Student: The target is a PBP domain-containing protein from Bacteroidota: MENSNKTLKHTMARFLVLLLILLTAPQARAQDTLTAIAHQNGAPAALSFNELQSVLLGEKQRWSNGTKVVIALIKTNNTLGATICKVVFEMKPDELNKHWLALVFQGKASAPYFFNSVAELEDFISQNPGSIGITNKAVSTPNVRTVTIDRKDTI

The starting design is a minibinder of 66 residues: SEEEKEKAKEDLYQFMLEVLRKVKATGDKELERRTVKLFAEIMLFVILADGGKDEEFIEVFEKALQ

Where do they meet?

Tutor: The structures and binding effects here are all predicted, not measured. The site runs between target residues 75 and 114, so the lower numbers we discuss belong to the binder. A target helix presents hydrophobic Trp100, Leu101, Ala102, Val104 and Phe105 beside polar Asp94, Asn97 and Lys98. Nearby are a loop carrying Lys75, Thr76 and Asn77 and a strand carrying Tyr113 and Phe114. The binder's first helix spans all three elements, while its second and third gather around Phe105.

Student: What do L17R and E18Q, in the first helix, do?

Tutor: They give a far poorer predicted binder, with no reliable placement on the target. Leu17 originally sits against Trp100, Leu101, Ala111 and Phe114, and Glu18 hydrogen-bonds to the Phe114 backbone. Burying arginine's charge there is probably costly, though the two mutations aren't separated. The starting design remains our template, the best design so far, on which each round builds.

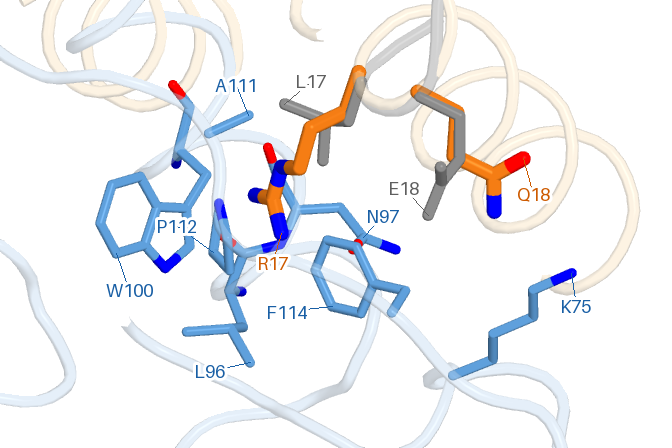
L17R and E18Q are overlaid on the earlier pose near target Trp100 and Phe114, with old side chains gray, new ones orange and target residues blue. The close-ups each come from a single predicted structure, whose polar contacts are dashed; some don't hold up in repeat predictions, and the text doesn't count them.

Student: What about I47E, in the second helix?

Tutor: This is a better predicted binder, and it becomes the template. Ile47 has no consistent target contact, whereas glutamate just reaches Lys98. The contact is faint, but attraction between opposite charges may explain the gain.

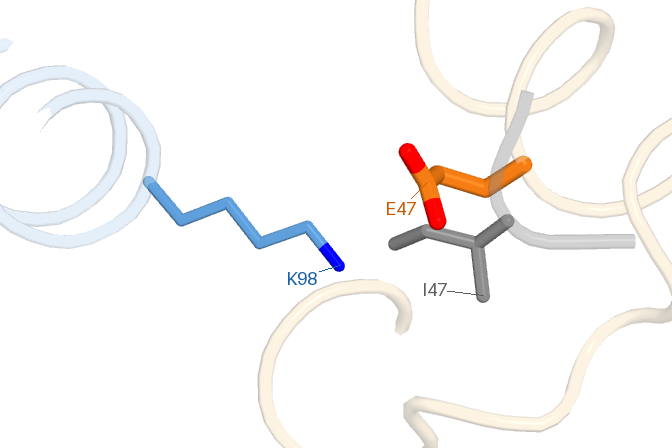
I47E is shown with target Lys98.

Student: And A40W with F57W, in the second and third helices?

Tutor: The pair makes a much poorer predicted binder. Trp40 still touches Phe105, but Trp57 meets Ala102 in place of Lys98 and Leu101, and Leu20 and Val60 also lose contacts. Two bulkier side chains may be more than this face can accommodate.

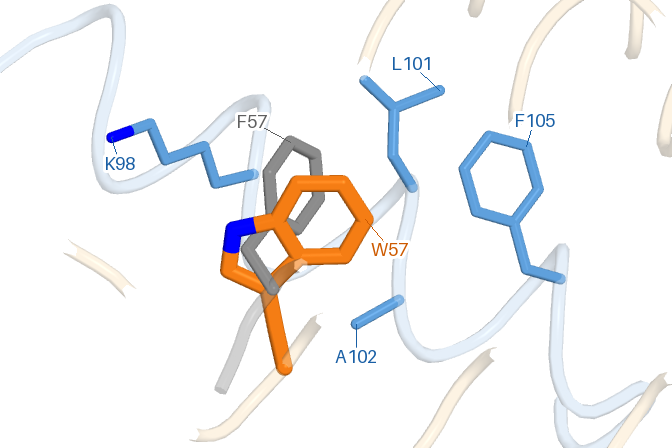
F57W appears with target Lys98, Leu101, Ala102 and Phe105.

Student: How does F39N, in the second helix, fare?

Tutor: It is a far poorer predicted binder. Phe39 rests against target Phe105, while asparagine finds no lasting partner. The binder shifts, and Ala40 loses Phe105 too. A small polar amide apparently cannot replace the ring's broad hydrophobic surface.

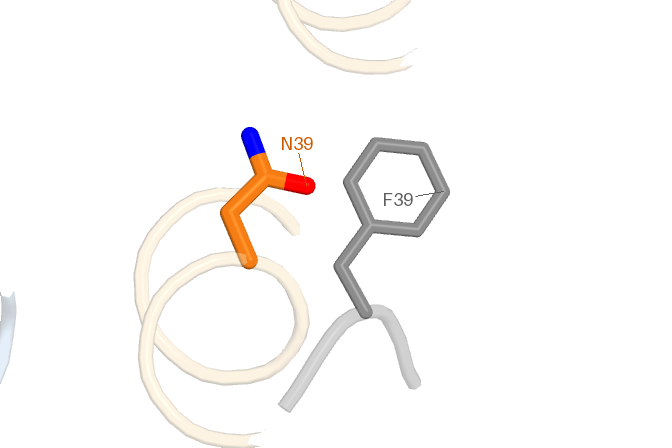
F39N is shown with the old binder overlaid on the new pose.

Student: What happens with Y13Q, in the first helix?

Tutor: We get a better predicted binder, and Gln13 joins Glu47 in the template. Like tyrosine, glutamine lies against Asn97 and Leu101, but it adds hydrogen bonds to Asp94 and Asn97. Neighboring Gln14 also gains one to the Thr76 backbone. A slimmer, flexible side chain may fit this partly polar spot more easily than a ring.

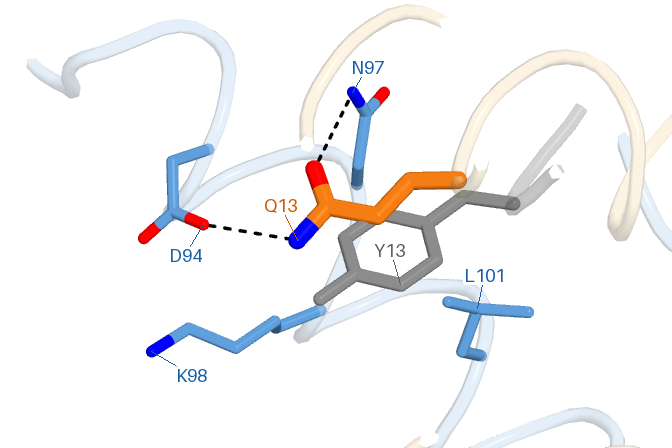
Y13Q is drawn among target Asp94, Asn97, Lys98 and Leu101.

Student: What about E10N in the first helix, with F61L in the third?

Tutor: The result is a better predicted binder, so both enter the template. Glu10 leans on Pro93, whereas Asn10 touches Asn77 and hydrogen-bonds to Asn97 and to Thr76, including its backbone. Leu61 keeps phenylalanine's contact with Phe105. An amide both donates and accepts hydrogen bonds, so the new network is a plausible cause, but neither mutation is tested alone.

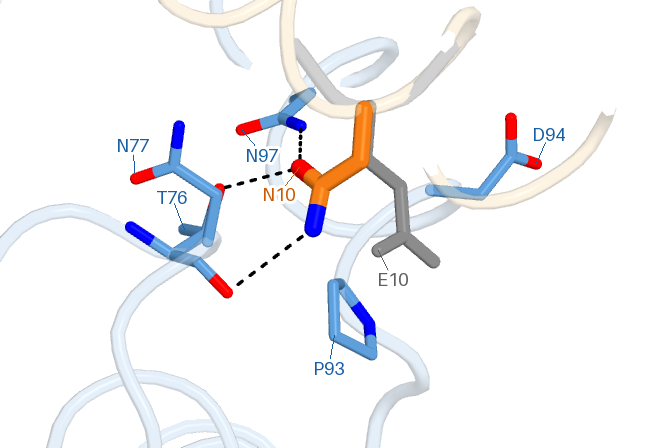
E10N is shown near target Thr76, Asn77, Pro93 and Asn97.

Student: And R21L with K24Q, farther along the first helix?

Tutor: That is a comparable predicted binder, so the template stays. Leu21 meets Ala111 and Tyr113 as arginine does, suggesting those contacts need no charge. Lys24 only grazes Ser110, while Gln24 settles against it and hydrogen-bonds to the Ala109 and Ala111 backbones, without evident net benefit.

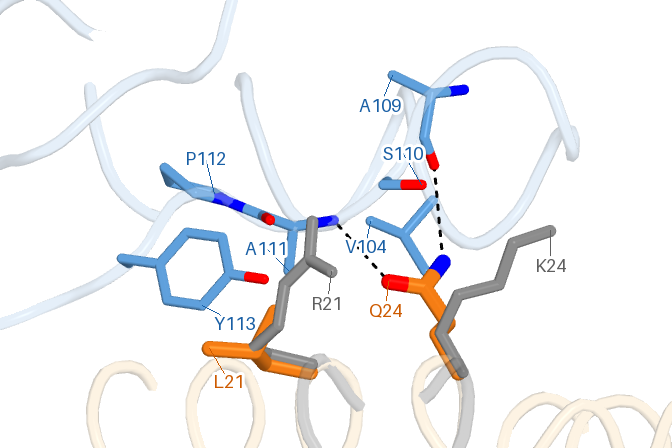
R21L and K24Q appear with target Ala109, Ser110, Ala111 and Tyr113.

Student: What does V60L do in the third helix?

Tutor: It makes neither a better nor a poorer predicted binder. The longer leucine keeps Ala102 and Gln106 and reaches Phe105, but Phe57 loses Ala102, perhaps an even trade. Val60 stays.

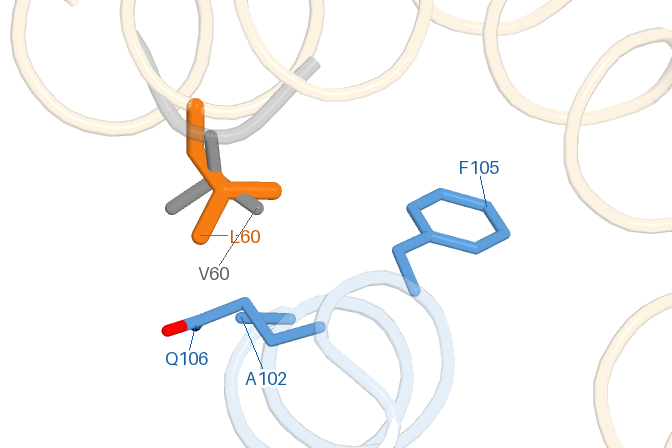
V60L is drawn beside target Ala102, Phe105 and Gln106.

Student: And K24A?

Tutor: As a predicted binder, it is about the same and isn't kept. Both lysine and alanine merely brush Ser110, so this long, charged side chain seems to contribute little.

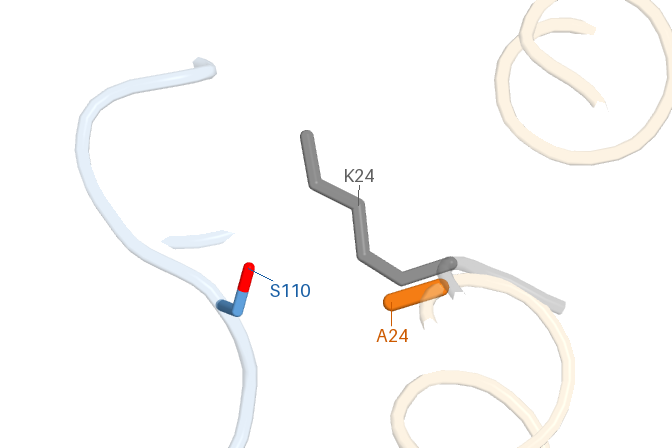
K24A is shown with target Ser110.

Student: How about D11L, in the first helix?

Tutor: It is an equivalent predicted binder, and Asp11 remains. A hydrogen bond to Asn77 gives way to simple packing on that residue. The bond may be worth little because water can supply a similar one.

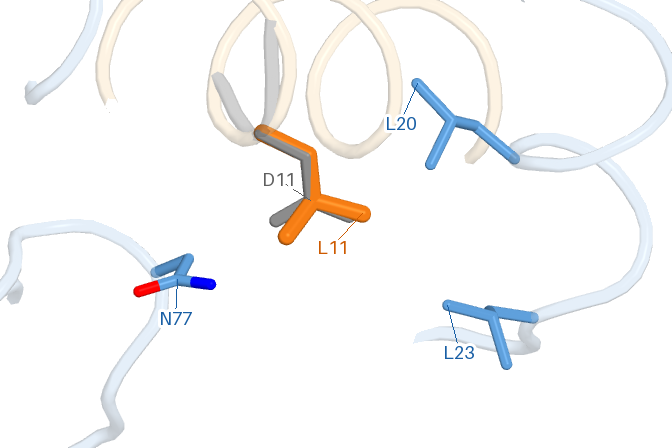
D11L appears near target Asn77, with the old binder overlaid on the new pose.

Student: What comes of V36I, in the second helix?

Tutor: This round yields a similar predicted binder, leaving the template alone. Both branched, hydrophobic side chains rest on Phe105, and the extra carbon brings no apparent advantage.

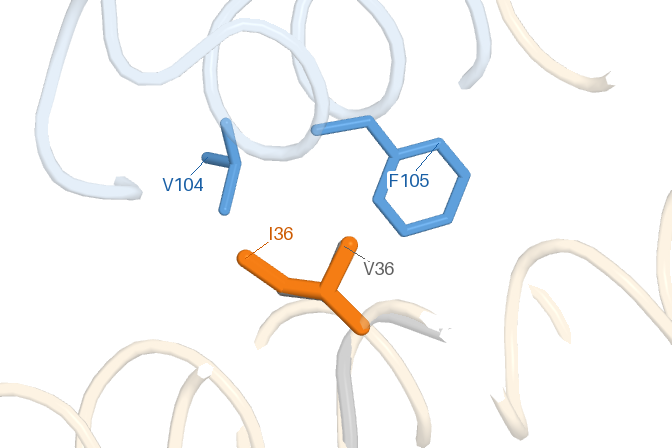
V36I is drawn with target Val104 and Phe105.

Student: What about D11Y together with E18W?

Tutor: They produce a far poorer predicted binder. In the template, Glu18 lies against Lys75 and Phe114 and forms a salt bridge with that lysine. Trp18 holds neither, Tyr11 only skims Asn77, and the binder moves. Since position 11 tolerates leucine, suspicion falls on Trp18, but tyrosine's bulk could also matter.

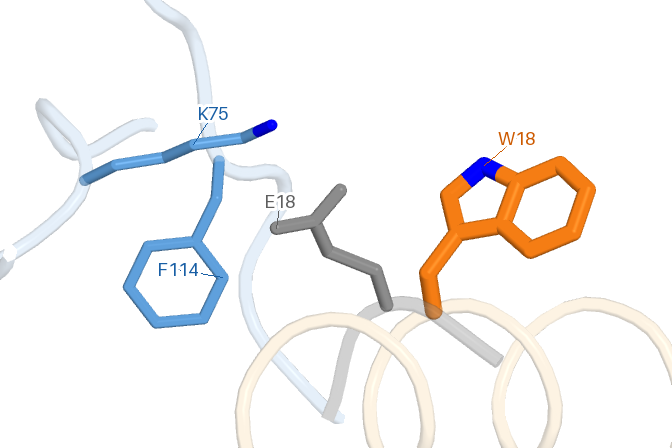
E18W is shown with target Lys75 and Phe114.

Student: And Q14Y, in the first helix?

Tutor: It is about as good a predicted binder as the template, which keeps Gln14. Tyrosine preserves the contacts with Lys75 and Phe114 and the hydrogen bonds to Thr76, and adds one to Asn97. Meanwhile Asn10 loses its bonds to Asn97 and the Thr76 backbone, so the two positions may compete for partners.

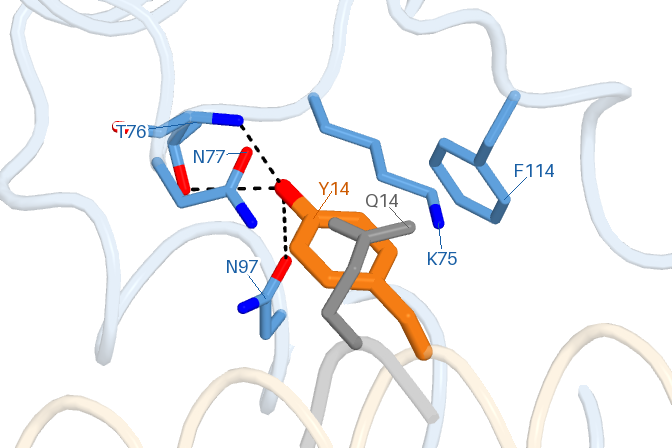
Q14Y appears among target Lys75, Thr76, Asn97 and Phe114.

Student: How does L20I, in the same helix, turn out?

Tutor: The predicted binder is essentially no better or poorer, and Leu20 stays. Either isomer sits against Val104, which suggests that this hydrophobic contact tolerates different branching.

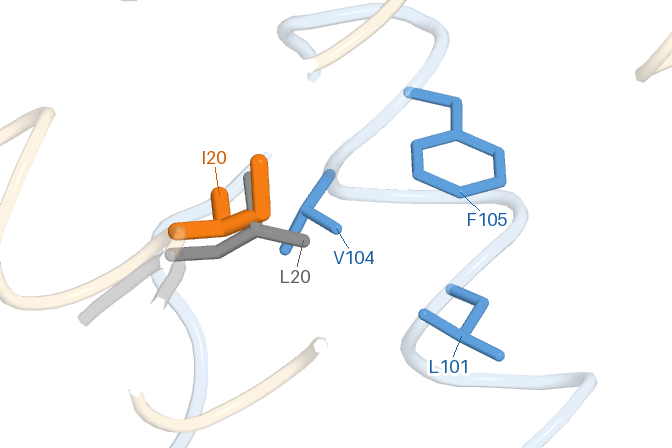
L20I is drawn near target Leu101, Val104 and Phe105.

Student: What do Q13V and E18R do?

Tutor: They make a much poorer predicted binder, whose position on the target is uncertain. Valine cannot reproduce Gln13's side-chain hydrogen bonds to Asp94 and Asn97, and arginine puts a positive charge where Glu18 pairs with Lys75. Charge repulsion or valine's short, branched shape could be responsible, or both.

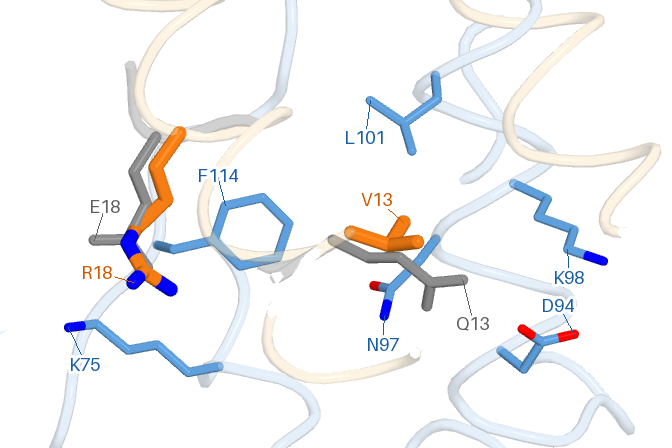
Q13V and E18R are overlaid on the earlier pose near target Lys75, Asp94, Asn97 and Phe114.

Student: And Q13M alone?

Tutor: It is a comparable predicted binder, so Gln13 stays. Methionine gives up the hydrogen bonds but lies along Asp94, Asn97, Lys98 and Leu101. Those bonds therefore look replaceable, and the flexible, unbranched shape shared with glutamine may matter more.

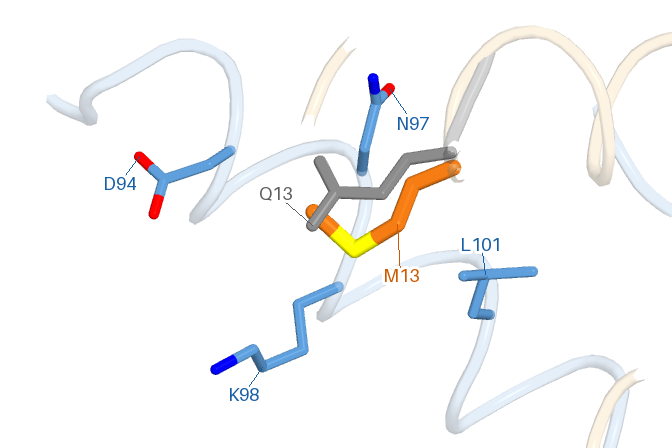
Q13M is shown with target Asp94, Asn97, Lys98 and Leu101.

Student: What about L17I?

Tutor: As a predicted binder it is level with the template, and it isn't adopted. Isoleucine loses Trp100 but retains Asn97, Leu101 and Phe114. A hydrophobic side chain of the same size seems sufficient.

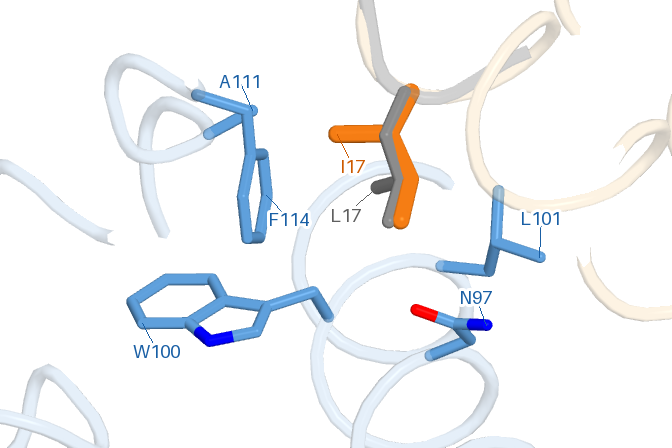
L17I appears with target Asn97, Trp100, Leu101 and Phe114.

Student: What happens with D54Y, in the loop before the third helix, plus F57E?

Tutor: A far poorer predicted binder results. Asp54's salt bridge to Lys98 dwindles to a glancing touch from tyrosine. Glu57 still meets Lys98 but loses phenylalanine's contacts with Leu101 and Ala102. A charge pair and hydrophobic cover disappear together, so either loss may be to blame.

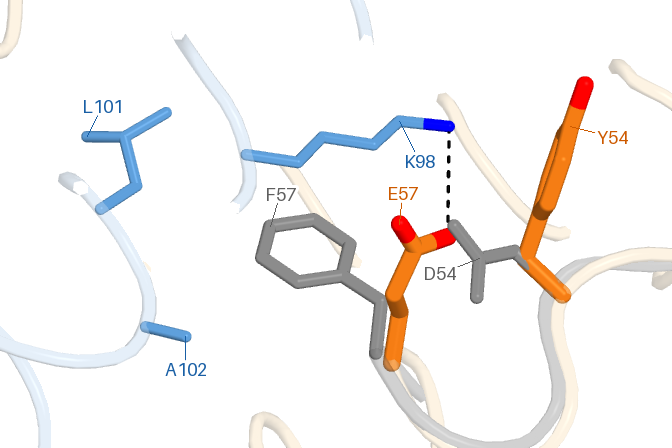
D54Y and F57E are drawn with target Lys98, Leu101 and Ala102.

Student: And L17Y with A40L?

Tutor: This is a poorer predicted binder, and the template stands. Tyr17 exchanges Asn97 and Trp100 for Val104, Phe105 and Ala111, and hydrogen-bonds to the Leu101 backbone. Leu40 presses on Phe105, which alanine scarcely reaches. However, Asn10 and Asp11 lose hydrogen bonds, so the added bulk may disturb the polar network.

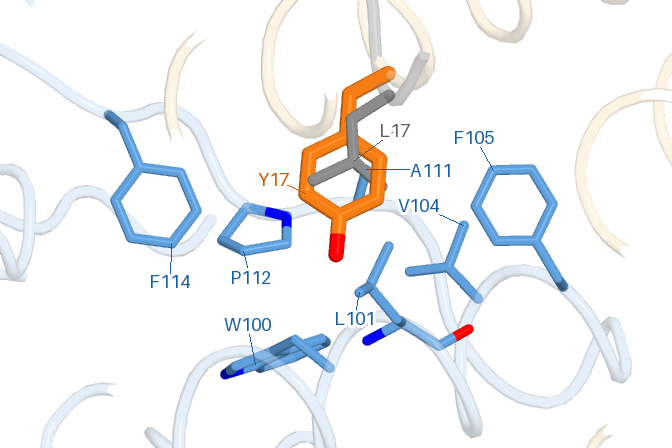
L17Y is shown near target Trp100, Leu101, Phe105 and Phe114, with the old binder overlaid on the new pose.

Student: Which design comes out best overall?

Tutor: The one carrying E10N, Y13Q, I47E and F61L. It is a far better predicted binder than the start, with a confidently modelled interface in which both Glu47 and Asp54 form salt bridges with target Lys98.

Its sequence is: SEEEKEKAKNDLQQFMLEVLRKVKATGDKELERRTVKLFAEIMLFVELADGGKDEEFIEVLEKALQ

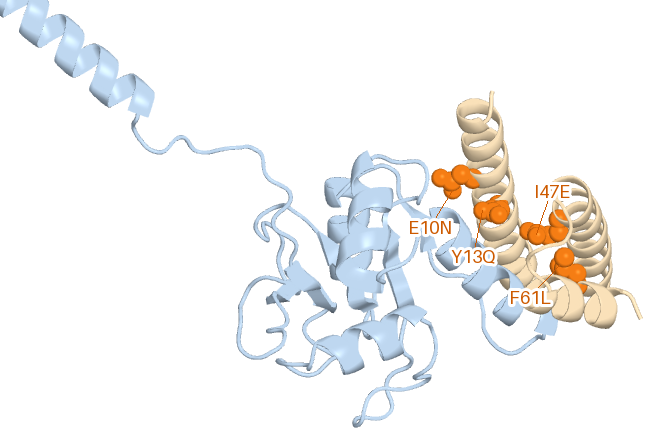
The final complex shows the target in pale blue and the binder in pale orange, with side chains that differ from the start as orange spheres.

Student: So what does this target want from a binder?

Tutor: The predictions favor a hydrophobic center with well-matched polar edges. In the center, they favor leucine or isoleucine at binder position 17 against Leu101 and Phe114, and at 20 against Val104. Phe39 against target Phe105 has the clearest support from a single mutation. Aliphatic side chains at 36, 43 and 61 surround the same ring, and Phe57 covers Leu101 and Ala102.

At the edges, they favor a slender, flexible glutamine or methionine at 13, hydrogen-bonding side chains at 10 and 14 facing Thr76, and acids facing the target's lysines: Glu47 and Asp54 for Lys98, and Glu18 for Lys75. The evidence for positions 10, 18, 54, 57 and 61 comes from paired mutations, so it is less certain. Positions 11, 21, 24, 36 and 60 allow some variation without predicted gain.

The predictions argue against a small polar residue at 39 and, more tentatively, against charge at 17 or 57, removing the acids at 18 or 54, and extra bulk at 17, 40 or 57. An added contact does not guarantee a better predicted binder, especially when it displaces others.